# Side-chain recognition between a minibinder and a DUF4926 protein

The target, a DUF4926 domain-containing protein from Micromonospora: MELYDVVEVHEARPSEQLSAGAVGSVVDVFDGPPPMFEVEFADAGGRTIAMVTLRADQMVQGDGHL

The starting minibinder, of 86 residues: SLDLEKLIANEEVWRSLAYMVMDAAAKKDPDMAEIFEKHKHNFQVESLSAKRDGDNAVVTATISDPNGNVYTFTATLPESKLARLQ

Here is the predicted structure of the unmutated complex.
């Protein structure tokens, strides 16, 4: 996982209104054990609907083909 | 190898690609940095274009804010970074 990767969350996050498989962009990377990633999720209008700090095992690097 | 036309046509990567372009432009230009910081979490990508330049691509991203104001960012990005989105 690197800055600006497209990623998908494994599990739904109802508190952030995110379904399983929701697609986001990595907007920050935090060093340390374990490395953590800030992921932005946006609506169709381009507004951020959630900004979530995740471990790498909570997401997969998505591709834009889906 | 990187297919720029296919990449910029894929709307699922537009937000990440726009962030790459805006961040790179902001590092070279304080006025672009100010625009990026102001709009980075509330923008829509209007268009992307790219032109190959050796092992790099010159990528232009046009974004809009909720009021309809439009901003254009251009950066030269290495193919190795762009390939991560392919």
């Amino acid at each position: 996982m690197e800055l600006y990767d497209v990623v998908e969350v494994h599990e739904a996050r109802p508190s952030e209104q995110l379904s399983a498989g929701a697609v986001g962009s990595v907007v920050d990377v935090f060093d340390g054990p374990p490395p953590m990633f800030e992921v932005e999720f946006a609506d169709a209008g381009g507004r951020t609907i959630a900004m979530v700090t995740l471990r790498a095992d909570q997401m997969v690097q998505g591709d834009g083909h889906l | 190898s990187l297919d720029l036309e296919k990449l910029i046509a894929n709307e699922e990567v537009w937000r990440s690609l726009a962030y790459m372009v805006m961040d790179a432009a902001a590092k070279k230009d304080p006025d672009m940095a100010e625009i990026f910081e102001k709009h980075k979490h509330n923008f829509q990508v209007e268009s992307l274009s790219a032109k190959r330049d050796g092992d790099n691509a010159v990528v232009t991203a046009t974004i809009s804010d909720p009021n309809g104001n439009v901003y254009t960012f251009t950066a030269t990005l290495p193919e190795s970074k762009l390939a991560r989105l392919q």

The target's site combines strand residues, including Y4, D5, V6, S25, V27 and E40, with loops around E2, A44 to T48, and D63. The binder lays helix 2 across the strands, while its residues 41 to 44 and helix 4 meet the edges. All structures here are predicted, and each effect comes from comparing modelled interfaces rather than from measurement.

Each step mutates the baseline, the best design so far.

## 1. D23N

Binder D23, in helix 2, lies against target Y4 and hydrogen-bonds to it. Asparagine is computed to be strongly unfavorable, leaving no reliable binding pose. Since the size is similar, the interaction probably depends on the carboxylate.

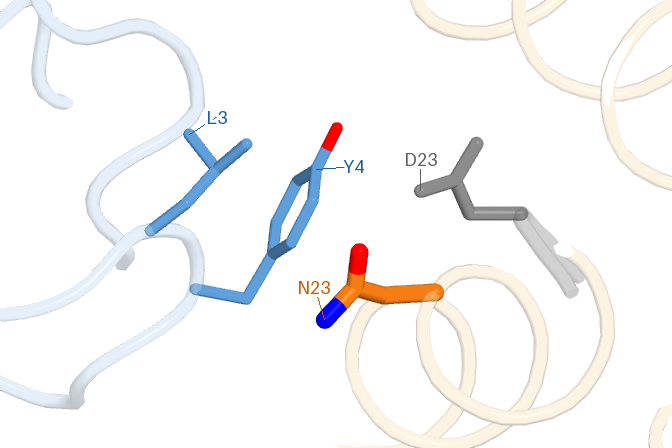
D23N beside target L3 and Y4, with the old side chain gray, the new one orange and target residues blue. The close-ups each come from a single predicted structure, whose polar contacts are dashed; only those that persist from model to model count as bonds in the text.

## 2. S16Y

Binder S16, also in helix 2, hydrogen-bonds to target S25 and the Y4 backbone. With tyrosine, computed binding goes down sharply. The binder cannot be placed with confidence, perhaps because the ring has no room.

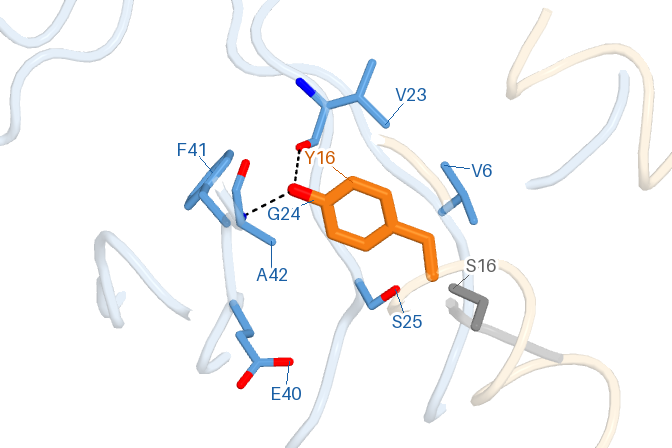
S16Y near target V6, S25 and E40.

## 3. R84Y

In helix 4, binder R84 forms salt bridges with target E2 and D5. The calculation heavily disfavors tyrosine and yields no dependable complex. Losing a positive charge beside these acids is the likely cause.

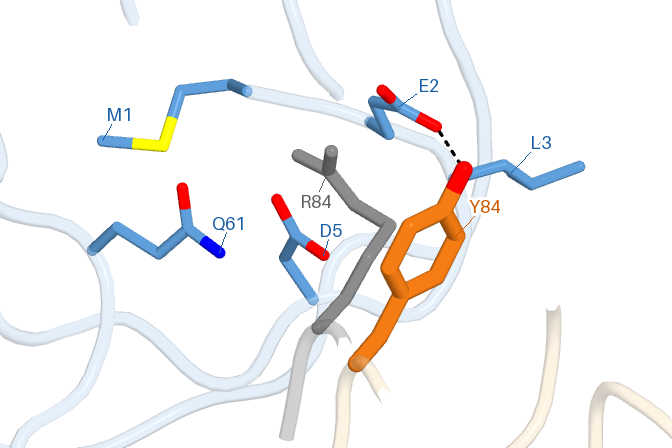
R84Y with target E2, D5 and Q61.

## 4. E12L

Binder E12, early in helix 2, rests against target L66. Leucine improves predicted binding and enters the baseline. It contacts target D63, although the backbone hydrogen bond between binder F43 and target G46 disappears. Removing a negative charge near an acidic surface may account for the gain.

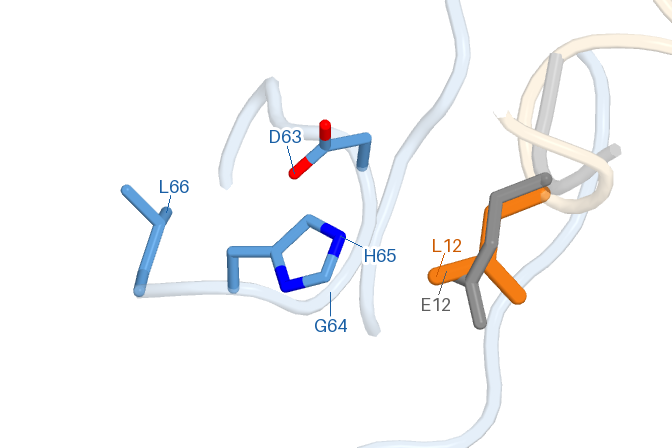
E12L alongside target D63 to L66.

## 5. R15T and S16V

In helix 2, binder R15 forms a salt bridge with target E40, touches A42 and hydrogen-bonds to the G46 backbone; binder S16 bonds to target Y4 and S25. The pair of mutations is computed to be highly unfavorable, and the pose becomes uncertain. Threonine lacks arginine's reach and charge, and valine lacks serine's hydroxyl, so either could be responsible.

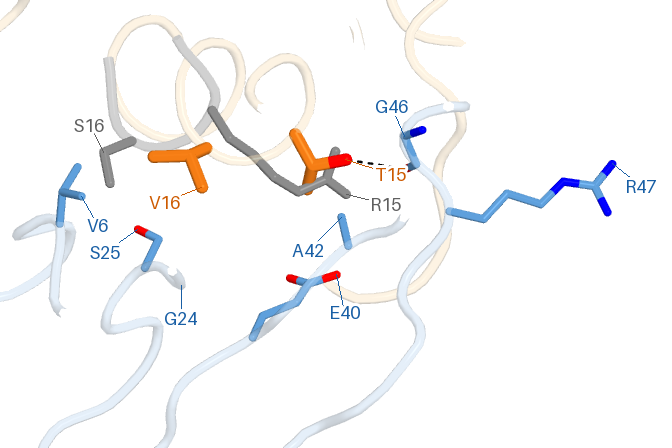
R15T and S16V facing target S25, E40 and G46.

## 6. H41V

Binder loop residue H41 touches target V27 and M51 and hydrogen-bonds to E40 and, through its backbone, T48. Valine is favored by the calculation and is kept. It only grazes target T48 and M51, but binder N42 gains hydrogen bonds with T48, and binder Y19 meets target S25. The smaller residue may let its neighbors settle closer.

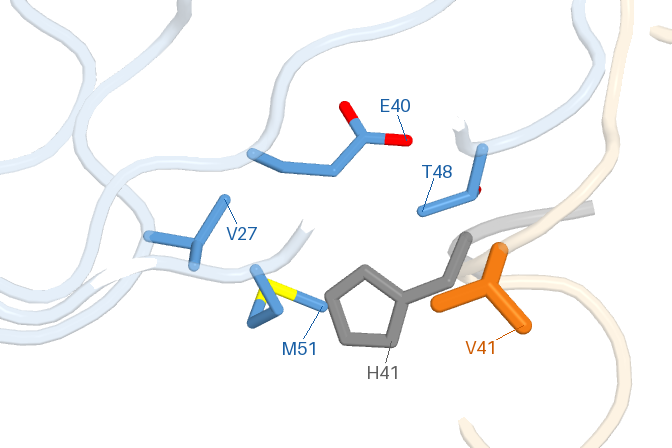
H41V among target V27, E40, T48 and M51.

## 7. R15F

Phenylalanine replaces binder R15, the partner of target E40 and the G46 backbone. Predicted binding is greatly reduced. The ring still touches target E40, A42 and G46, but without the salt bridge or hydrogen bond, and binder Y19 loses packing against target S25 and E40. Filling the space is apparently not enough.

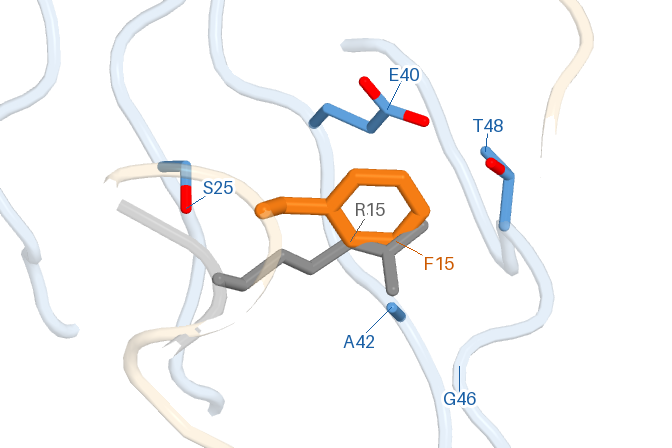
R15F against target E40, A42 and G46.

## 8. Q44H

Binder Q44, in strand 1, lies against target G45. With histidine, predicted binding is essentially unchanged, and the baseline keeps glutamine. The same contact persists, suggesting that it does not require an amide.

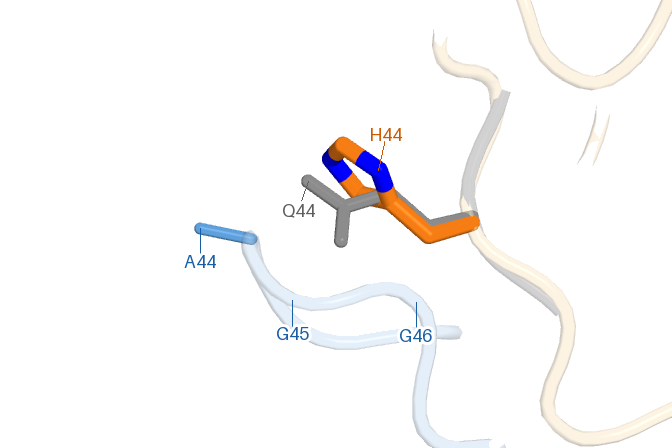
Q44H beside target A44, G45 and G46.

## 9. L12G and Q44Y

In the current baseline, binder L12 only brushes target V6, while binder Q44 touches target G45. Computed binding goes up, and both mutations are carried forward.

G12 lightly touches target V6 and G64, and Y44 retains the G45 contact. Binder N10 now lies against target H65 and hydrogen-bonds to it and the D63 backbone. Glycine may make room for this approach, and tyrosine may offer G45 a flatter surface, but their contributions cannot be separated.

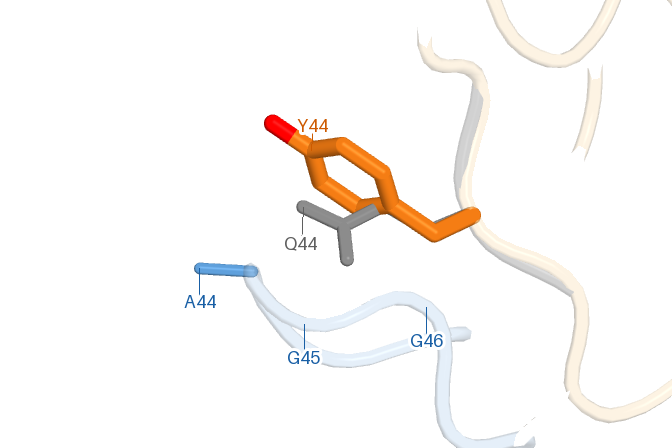
Q44Y next to target A44, G45 and G46.

## 10. F36E and L85H

Binder F36, in helix 3, grazes target Y4; binder L85, in helix 4, grazes target Y4, V6 and D63. The calculation disfavors the combination. H85 hydrogen-bonds to the target's Y4 backbone, but E36 finds no lasting contact, and binder R15 loses packing against target E40. Replacing hydrophobic residues might disturb the binder's own packing.

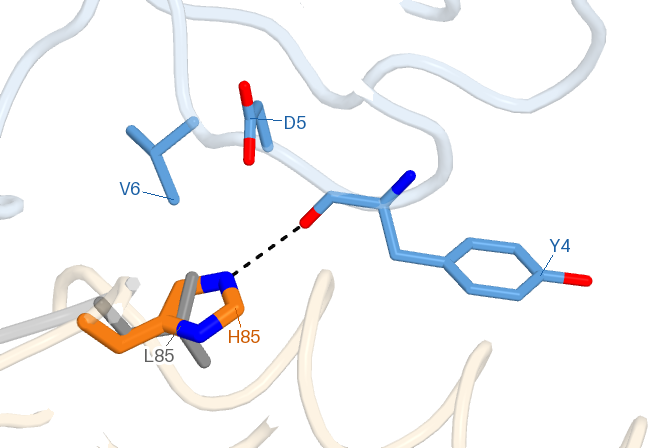
L85H near target Y4, D5 and V6.

## 11. Y19V and D23E

Binder Y19, in helix 2, spans target Y4, S25, V27 and E40, hydrogen-bonding to the last; binder D23 bonds to target Y4. Computed binding drops steeply, and no trustworthy pose emerges. Valine probably covers too little surface, glutamate may be too long, or both.

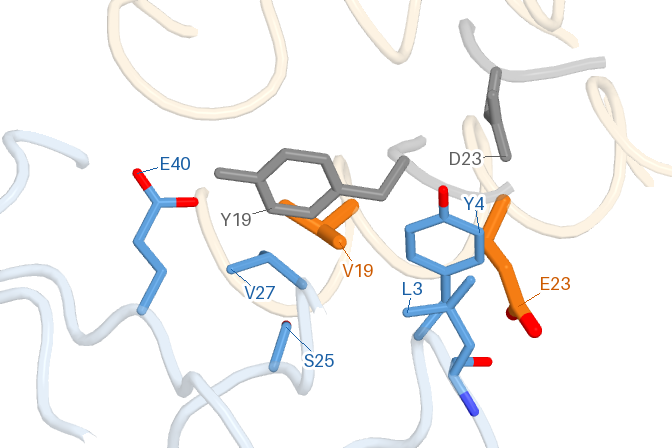
Y19V and D23E opposite target Y4, S25, V27 and E40.

## 12. S16Q

Glutamine offers a longer polar group where binder S16 bonds to target Y4 and S25. It is computed to be strongly unfavorable. Q16 bonds to the target's V23 backbone instead, and the binder shifts, gaining contacts around target A44 and G45 while losing those made by its own N10. The extra length seems to displace the helix.

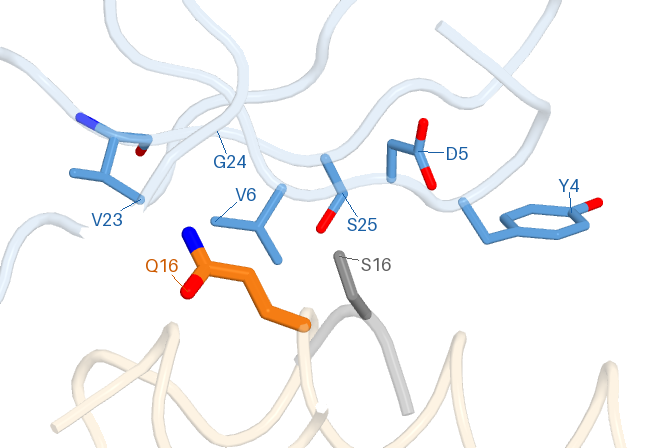
S16Q with target Y4, V23 and S25.

## 13. R84E

Binder R84 pairs with target E2 and D5, and its backbone hydrogen-bonds to Q61. Reversing the charge greatly reduces predicted binding. E84 sits close to the same acids, making repulsion the likely explanation.

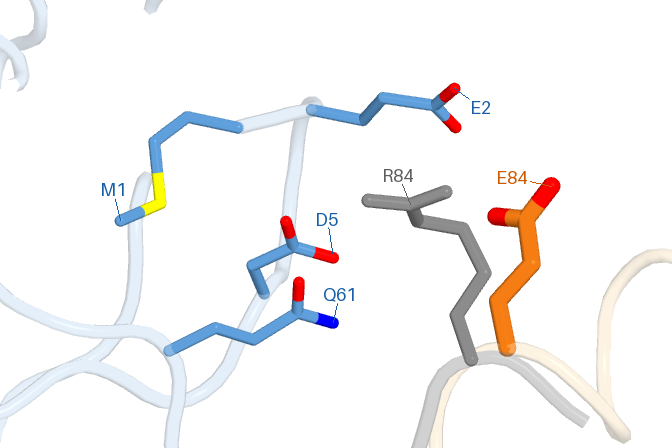
R84E beside target E2, D5 and Q61.

## 14. D23E and L85R

Binder D23 hydrogen-bonds to target Y4, which binder L85 only skims. These mutations are strongly disfavored by the calculation. R85 gains a salt bridge with target D5 and a bond to the Y4 backbone. However, E23 touches Y4 without hydrogen-bonding, and binder S16 loses its bond to target S25. The losses appear to outweigh the gains, though neither mutation is tested alone.

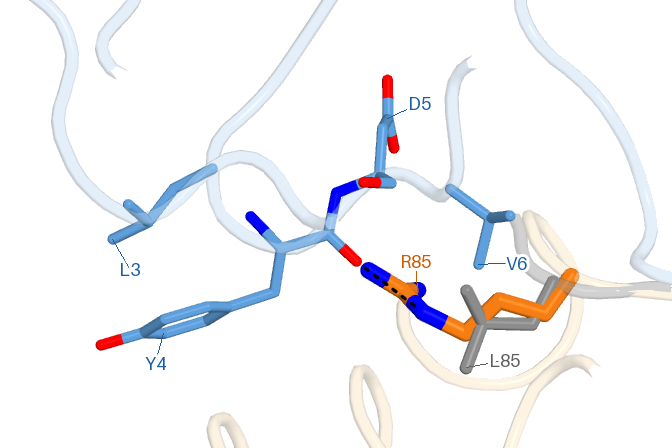
L85R near target Y4, D5 and V6.

## 15. V41I and F43L

In the binder's loop, V41 lightly touches target E40 and T48, and F43 has by now recovered its backbone bond with target G46. Predicted binding is reduced. I41 rests against T48, but L43 merely grazes G46, and binder R15 and Y19 lose some packing. A change in loop shape may be responsible.

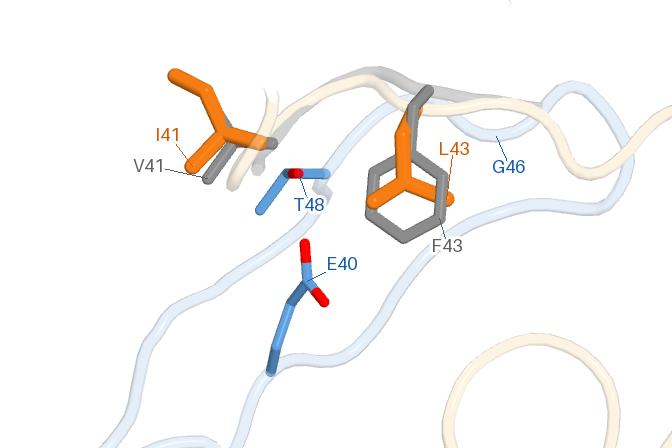
V41I and F43L with target E40, G46 and T48.

## 16. Y19W and N42Q

Binder Y19 covers the target's strands and hydrogen-bonds to E40, while binder N42 bonds to target T48. Computed binding goes down substantially. W19 still contacts target Y4, V27 and E40 but lacks the hydrogen bond. Q42 only brushes target G46 and T48, although binder V41 gains a backbone bond to T48. Either loss of polar pairing could explain the result.

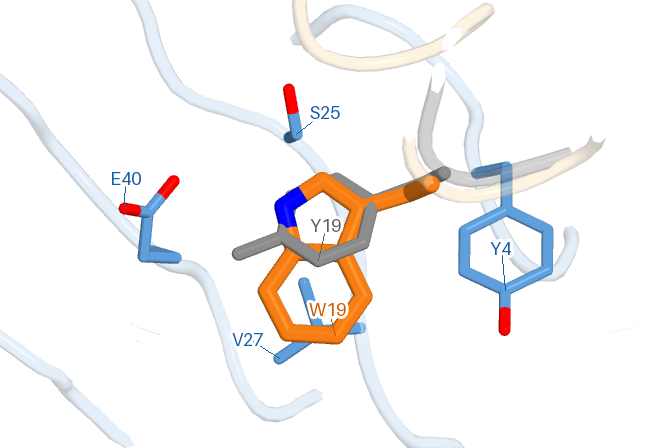
Y19W over target Y4, S25, V27 and E40.

## 17. S16W

Tryptophan replaces binder S16, the hydrogen-bond partner of target Y4 and S25. The mutation is computed to be very unfavorable, with no well-defined placement of the binder. As with tyrosine and glutamine, the side chain is probably too large.

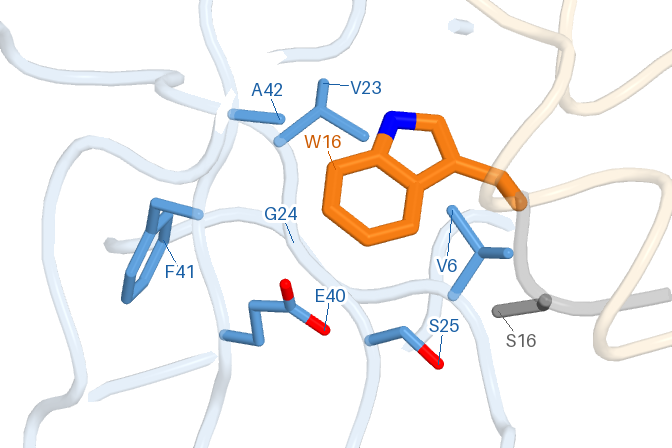
S16W among target V6, S25, E40 and A42.

## 18. N42L and Y44L

Binder N42 hydrogen-bonds to target T48, and binder Y44 covers target G45. The calculation strongly disfavors the leucines. L44 touches target G45 and G46, but L42 has no stable contact. Binder F43 loses its backbone bond to G46, while binder V41 gains one to T48. Disrupted hydrogen bonding along the loop is a plausible cause, and either mutation may contribute.

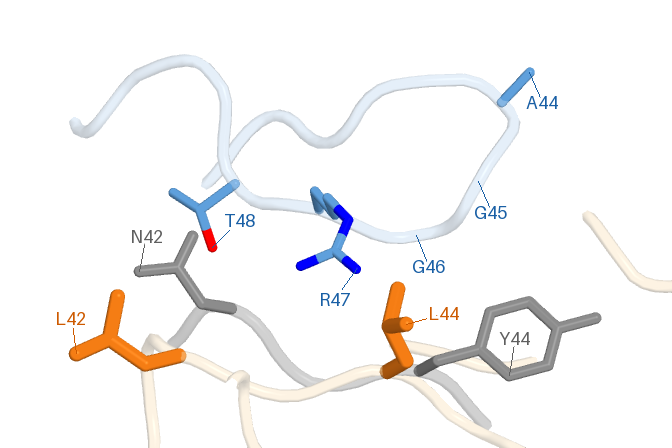
N42L and Y44L along target A44 to T48.

## The resulting design

The best design comes from step 9 and carries E12G, H41V and Q44Y relative to the start. Its predicted binding is greatly improved, and its interface is modelled with confidence.

Its sequence: SLDLEKLIANEGVWRSLAYMVMDAAAKKDPDMAEIFEKHKVNFYVESLSAKRDGDNAVVTATISDPNGNVYTFTATLPESKLARLQ

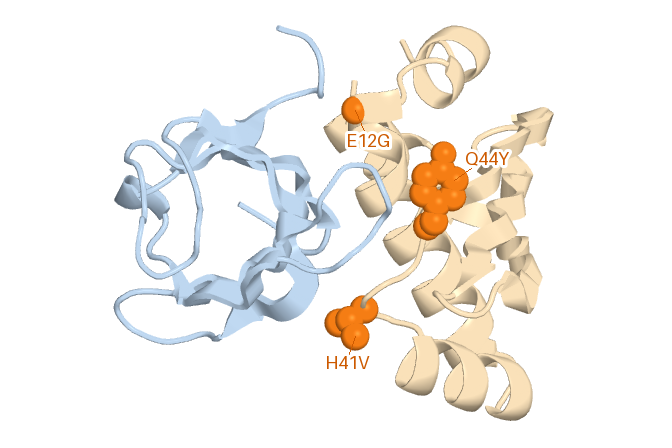
The final complex, with the target pale blue, the binder pale orange and side chains that differ from the start as orange spheres.

## What this target wants from a binder

The predictions favor closely fitted polar groups along binder helix 2: arginine at 15 for target E40 and G46, a small serine at 16 for target Y4 and S25, and aspartate at 23 for target Y4. Binder V13 and M20 add hydrophobic contact, and R84 supplies positive charge for target E2 and D5. Binder Y19 and N42 also appear important, though they are changed only in pairs of mutations.

The computed gains lie at the edges, with valine at binder position 41 and glycine at 12 together with tyrosine at 44. The predictions argue against bulk at 16, against removing the charge at 15, 23 or 84, and against adding contacts at the expense of the central hydrogen bonds.